A proline stood on an exposed turn of helix, with an alanine, a leucine and an arginine around it, in the Tox-REase-5 domain-containing protein from Burkholderia. This protein was the target of a 71-residue helical minibinder. All structures and outcomes described here came from computer models and were not measured.

The target sequence, possibly a single domain of the protein, was: MQRRNWSMSDNSREYQGRITGFPYSVEEAWSMEWVWQRDFDGFRPESCLLIEAKAKYDQFLNKLDVPYTKAFDDMEEQAAGQAAIVDDHPPARLKWYFQTERTWNYMRAPLARLHIQSEWVP

The starting binder was: MSREEEFRRWKLDRLSRQLRELERLLRRNPERREELERSMRGIREALRKVAAQLGVDAEELFRRIREEARQ

A model of the two together, with the target as the first chain:
Amino acid sequence: MQRRNWSMSDNSREYQGRITGFPYSVEEAWSMEWVWQRDFDGFRPESCLLIEAKAKYDQFLNKLDVPYTKAFDDMEEQAAGQAAIVDDHPPARLKWYFQTERTWNYMRAPLARLHIQSEWVP
Amino acid sequence: MSREEEFRRWKLDRLSRQLRELERLLRRNPERREELERSMRGIREALRKVAAQLGVDAEELFRRIREEARQ
Repeated sequence: MQRRNWSMSDNSREYQGRITGFPYSVEEAWSMEWVWQRDFDGFRPESCLLIEAKAKYDQFLNKLDVPYTKAFDDMEEQAAGQAAIVDDHPPARLKWYFQTERTWNYMRAPLARLHIQSEWVP
Repeated sequence: MSREEEFRRWKLDRLSRQLRELERLLRRNPERREELERSMRGIREALRKVAAQLGVDAEELFRRIREEARQ
């Protein structure tokens, strides 16, 4: 677990802290995250579950739910990198949480291809 | 083929289908050009990146997609 001062929105920092249960401060702009070979947002040791939390990405989708692609492309690259690490460390598992339904609906297929669980949790 | 390479090929296919659908929609709805071209530019940028990762000629891919969209 390691303190990070990433540039991120207040909502994103709150959601990450709420989903992971890790300490954070919106006012001081820091989060505690889980560090393994790559950063993960959290970890639940009782189920050996690594956690990623994605807040609001719907602004990057057009009216047809097709992404403008840089933000979603970055998410997919992050997921692929995390999947490679997790695949090398059984019994570890990875689950992505999405605050918004539209983003989750788009991302569930690529995440499934990478064997990553996902859930919409507003 | 590695899981990463399989994922990139799946992604190339998904983005290609999205671009083809937008090309068809633009042909049927030219009054929406600005909106649709904004999305299409984003998809082409992502396609160039994944095509490069796979050794695929992106401009040939775009040409083929445009032709398929005319059906």

Binder helix 1 laid F7 and W10 against that proline, target P110, while binder K11 paired with target D73 and E76. Helix 2 ran along the target loop from N62 to T69. Each round altered the working design, meaning the best design found up to that point.

Round 1 introduced F7S, and predicted binding became far worse. In helix 1, F7 had rested against target A80, P110 and L114, and with serine the binder could not be placed reliably. A small polar side chain was probably unable to cover this nonpolar patch. The change was dropped.

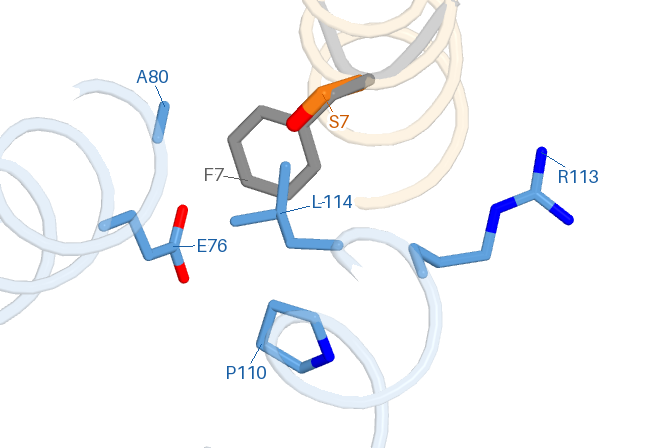
F7S laid onto the earlier pose near target A80, P110 and L114, with the old side chain gray, the new one orange and target residues blue. In every panel, a dashed line is a polar contact in that particular model; the text goes by what most predictions agree on, which may be fewer bonds.

The variant of round 2 carried W10L and R38L, and it was predicted to bind far more weakly. Binder W10 had covered target A109, P110 and R113, while R38 in helix 2 had leaned on target Y68. No trustworthy complex emerged. Leucine may have lacked the breadth of the ring or the reach of the arginine, but the effects could not be separated, and neither change was kept.

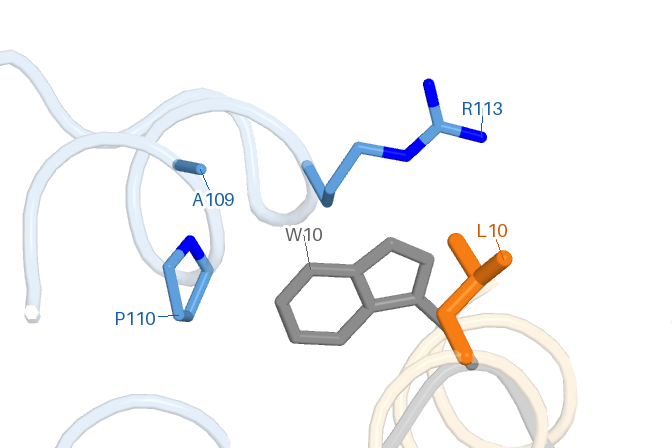
W10L beside target A109, P110 and R113.

According to the prediction in round 3, W10F with R14M made the binder far worse at holding the target. Binder R14, a turn beyond W10, had lain against target Y106 and hydrogen-bonded to its backbone. A methionine side chain could not donate that bond, and phenylalanine offered a smaller ring at position 10. With the binding arrangement uncertain, either might have been responsible, so both were set aside.

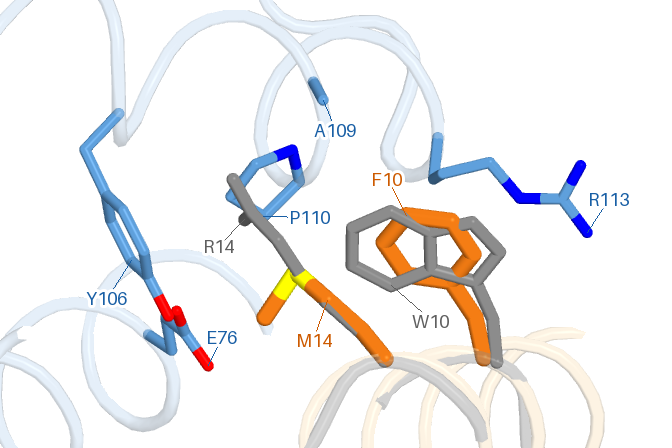
W10F and R14M laid onto the earlier pose near target Y106, A109, P110 and R113.

In round 4, predicted affinity for the G42T variant rose sharply. Glycine in helix 2 had offered only a backbone hydrogen bond to target T69. Threonine instead bonded to the backbone of target Y68 and fitted against Y68 and T69, while nearby binder S39 gained a hydrogen bond to the backbone of target P67. The short, branched side chain apparently filled a space beside the loop. G42T entered the working design.

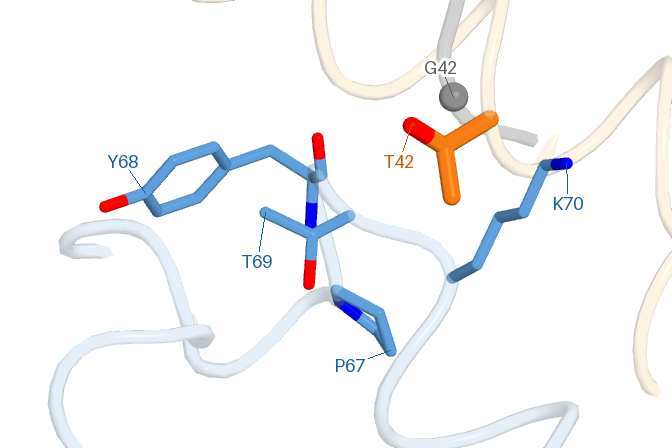
G42T beside target P67, Y68, T69 and K70.

As a result of W10I and T42Q in round 5, much of the predicted affinity was lost. The variant had no dependable docked position, so the fate of the contacts around target P110 and Y68 was unknown. Isoleucine removed the flat ring at position 10, and glutamine may have been too long for the space threonine occupied. The working design kept W10 and T42.

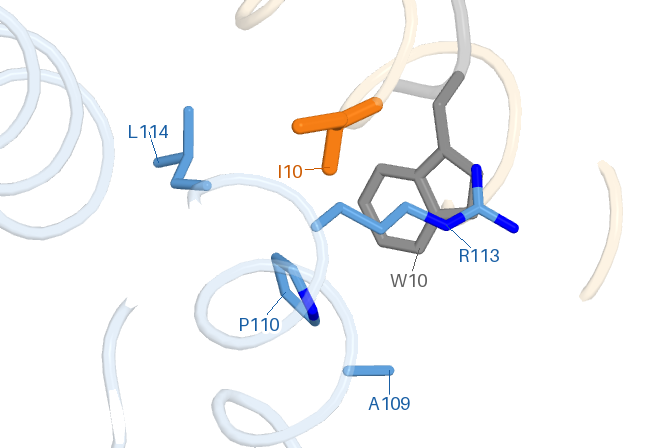
W10I beside target A109, P110, R113 and L114.

After T42V and E45A in round 6, the modelled interface was plausibly as stable as before. Valine, similar to threonine in shape, still nestled against target Y68 and T69 but made no hydrogen bond. Position 45, also in helix 2, had no consistent target contact with either side chain. This suggested that filling the space at position 42 mattered more than the hydroxyl did. The pair was not adopted.

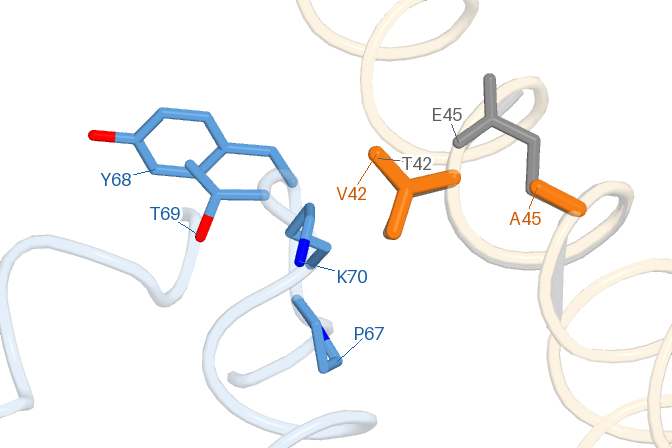
T42V and E45A, shown with target P67, Y68, T69 and K70.

When it came to F7I and K11R in round 7, computed binding fell steeply. In the working design, F7 touched target P110 and L114, whereas isoleucine reached only L114. Arginine at position 11 preserved the salt bridges to target D73 and E76. Elsewhere, binder R3 stopped packing against target H115, although binder R14 and E35 picked up target P110 and N62, respectively. Loss of the ring seemed the likelier cause, though it was not isolated. Both changes were discarded.

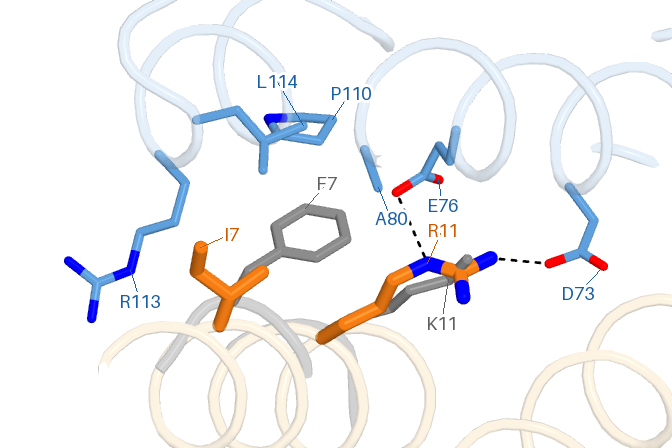
F7I and K11R near target D73, E76, P110 and L114.

Round 8 tested W10F alone, and this variant was expected to bind about as well as the working design. Phenylalanine covered target A109, P110 and R113, as tryptophan had. Binder S39 lost its bond to target P67, while binder F7 and R14 gained contacts with target E76 and binder R8 paired with target E77. A smaller aromatic ring therefore seemed sufficient, which cast suspicion on R14M in round 3, although that variant had also lacked T42. W10 stayed.

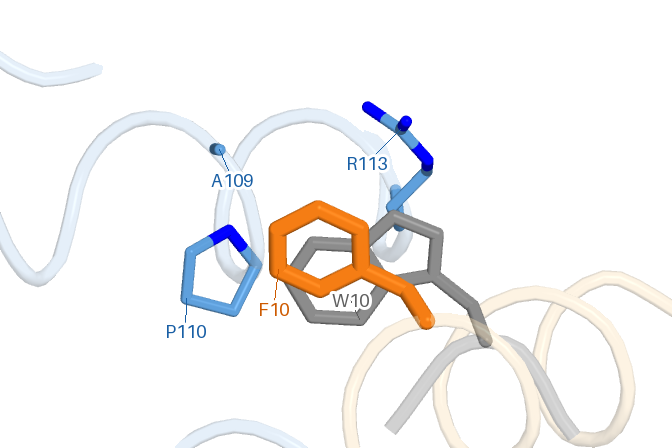
W10F beside target A109, P110 and R113.

By the prediction in round 9, Q53R left the binder about as good as before at holding the target. The glutamine in helix 2 had no lasting partner, and arginine formed a salt bridge with target E77. An exposed ion pair may barely have repaid the cost of shedding water and immobilizing a long side chain. The change was not carried forward.

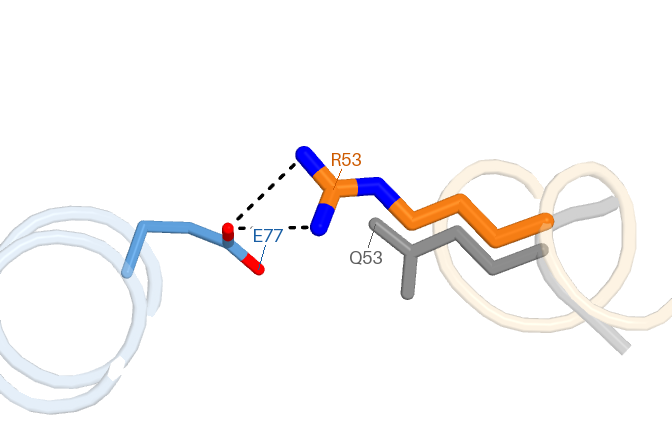
Q53R beside target E77.

For the R3L and E4L variant of round 10, predicted affinity went up. Near the start of helix 1, R3 had formed a salt bridge with target D87 and both touched and hydrogen-bonded to target H115. L3 gave up those polar bonds and settled against target L114 and H115. L4 reached target A80, where glutamate had made no regular contact. The leucines probably extended the nonpolar surface around binder F7, though neither could be credited alone. Both joined T42 in the working design.

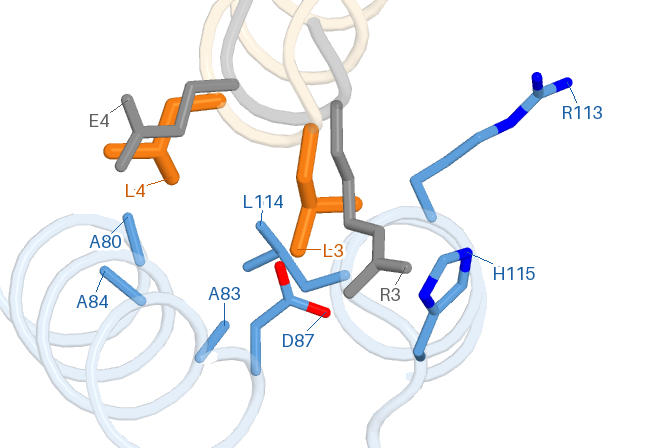
R3L and E4L near target A80, D87, L114 and H115.

With F7V in round 11, a large share of the computed affinity was lost. Valine kept target L114 but exchanged P110 for E76, and the binder shifted on the target. Binder L3 moved from target H115 to A83 and A84, and binder L4 met target E77. Binder K11 lost a salt bridge it had by then made to E77, and R14 lost its bond to the backbone of target Y106. The ring of F7 thus appeared to seat the whole helix, and it was retained.

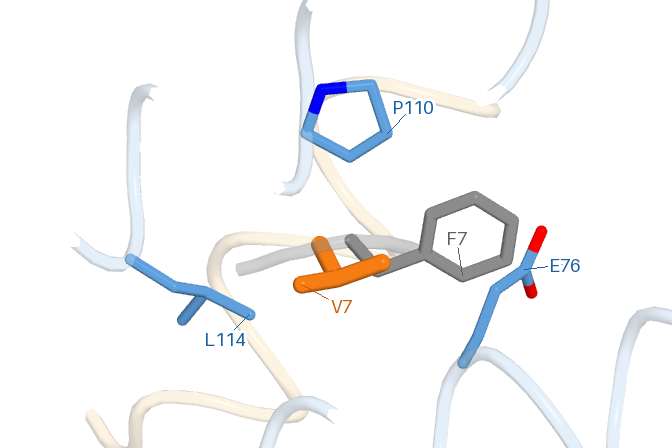
F7V near target E76, P110 and L114, with the old binder laid onto the new pose.

Following R14K in round 12, the predicted interface was plausibly about as stable as before. Lysine gave up arginine's contacts with target Y106 and paired with target E76 instead, while binder Q18 lost its own hydrogen bond to Y106. The new salt bridge may have offset these losses. The working design kept R14.

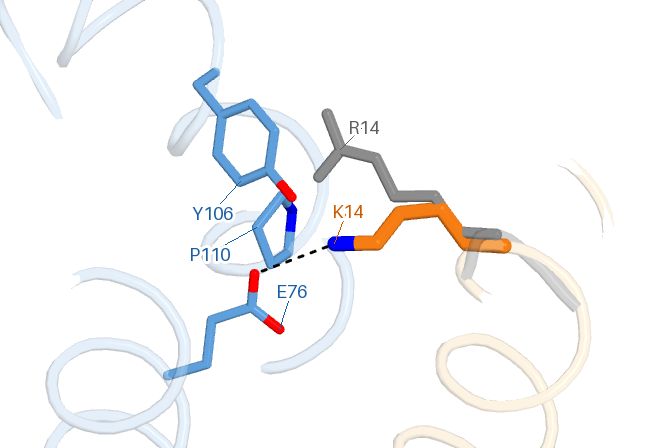
R14K near target E76, Y106 and P110.

Round 13 brought L4G, and predicted binding became much worse. L4 had rested on target A80, and with glycine no convincing bound arrangement was found. That contact alone hardly explained the drop, since the earlier designs had docked without it. The flexibility of glycine may also have frayed the start of helix 1. L4 remained.

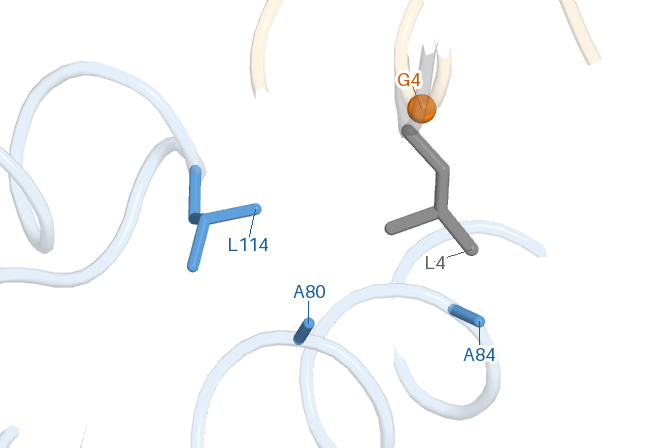
L4G laid onto the earlier pose near target A80, A84 and L114.

The R14L and E35D variant of round 14 was predicted to bind far less well. Its position on the target could not be settled. Binder E35 in helix 2 had only grazed target K63, so suspicion fell mainly on position 14, where leucine could supply neither arginine's hydrogen bond to target Y106 nor lysine's salt bridge to target E76. This agreed with round 3, although neither nonpolar replacement was tested alone. Both changes were rejected.

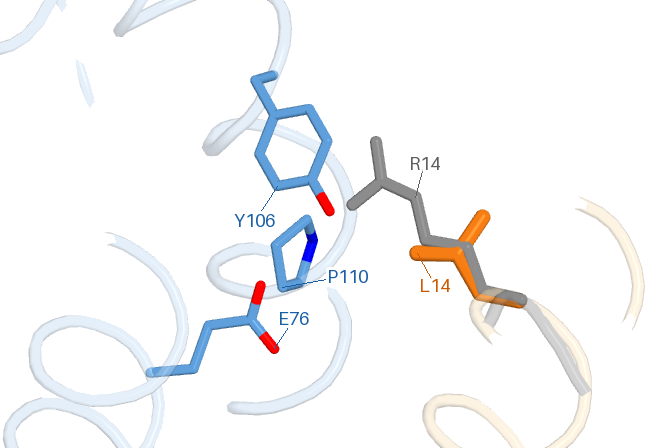
R14L laid onto the earlier pose near target E76, Y106 and P110.

In round 15, W10K with S39D was predicted to leave the binder much worse at holding the target. Lysine touched target R113 but no longer A109 or P110, and it brought a positive charge near that arginine. Aspartate in helix 2 kept the hydrogen bond to target N62 and met Y68, but lost the bond to the P67 backbone, presumably for lack of a donor. Binder R14 also left target Y106 for E76, and binder R38 left target Y68, while binder Q18 gained target V66. Either change could have done the damage, and neither was kept.

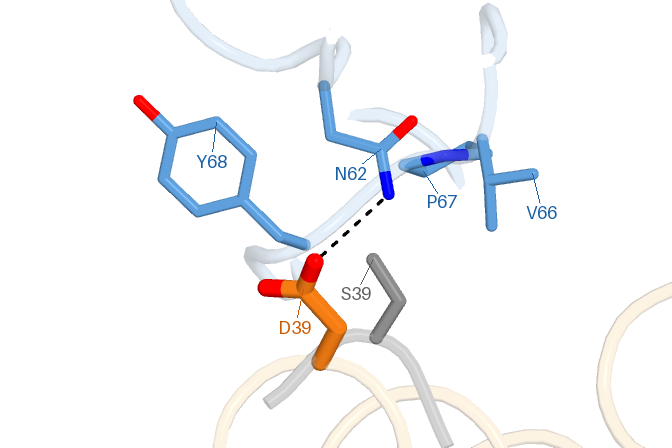
S39D beside target N62, V66, P67 and Y68.

Predicted affinity for the E35Q variant of round 16 stayed about the same. Glutamine, like glutamate, merely brushed target K63, and the only new contact was binder K11 lying against target E76. The charge at this edge of the interface seemed to contribute little, and E35 was retained.

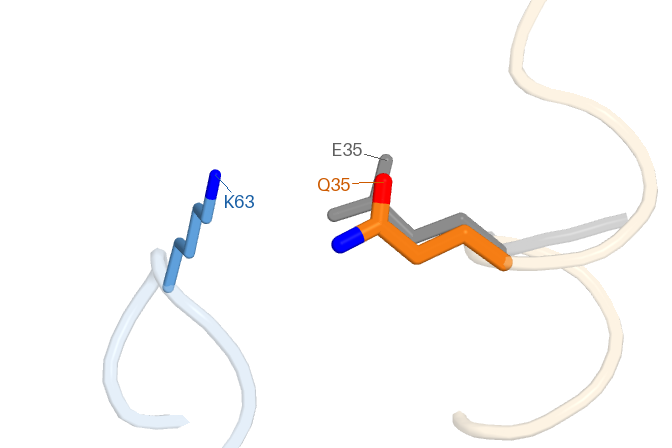
E35Q beside target K63.

The best design overall was the working design from round 10, carrying R3L, E4L and G42T. It was predicted to bind far better than the starting binder, and its interface was modelled with confidence.

Its sequence was: MSLLEEFRRWKLDRLSRQLRELERLLRRNPERREELERSMRTIREALRKVAAQLGVDAEELFRRIREEARQ

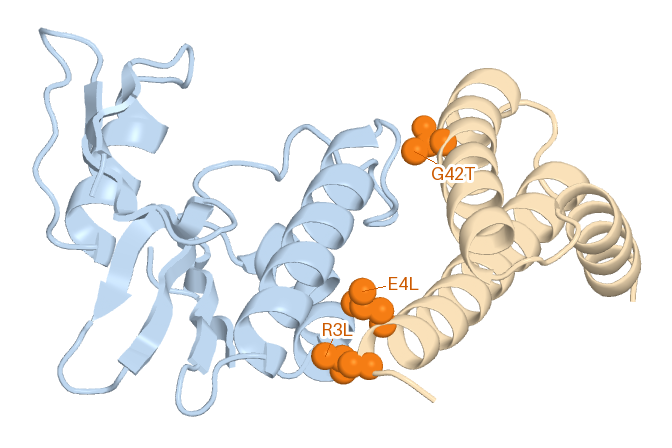
The final complex, with the target pale blue, the binder pale orange and the side chains that differ from the start as orange spheres.

On binder helix 1, the predictions favored an aromatic core around target P110: phenylalanine at position 7, and tryptophan or phenylalanine at position 10. They favored extending it with leucines at positions 3 and 4, toward target A80, L114 and H115. Position 14 suited a long, positively charged side chain able to reach target Y106 or E76. Binder K11 and K49 paired with the acidic patch around target D73, although the need for their charges was never tested.

On helix 2, the predictions favored a compact, branched residue at position 42, threonine or apparently valine, against target Y68 and T69, with binder S39 hydrogen-bonding to the same loop. Altering peripheral charges at positions 35 and 53 brought no computed gain. The variants to avoid were those with a nonaromatic residue at position 7 or glycine at position 4 and, on the weaker evidence of paired changes, those with a nonaromatic residue at position 10 or a nonpolar one at position 14.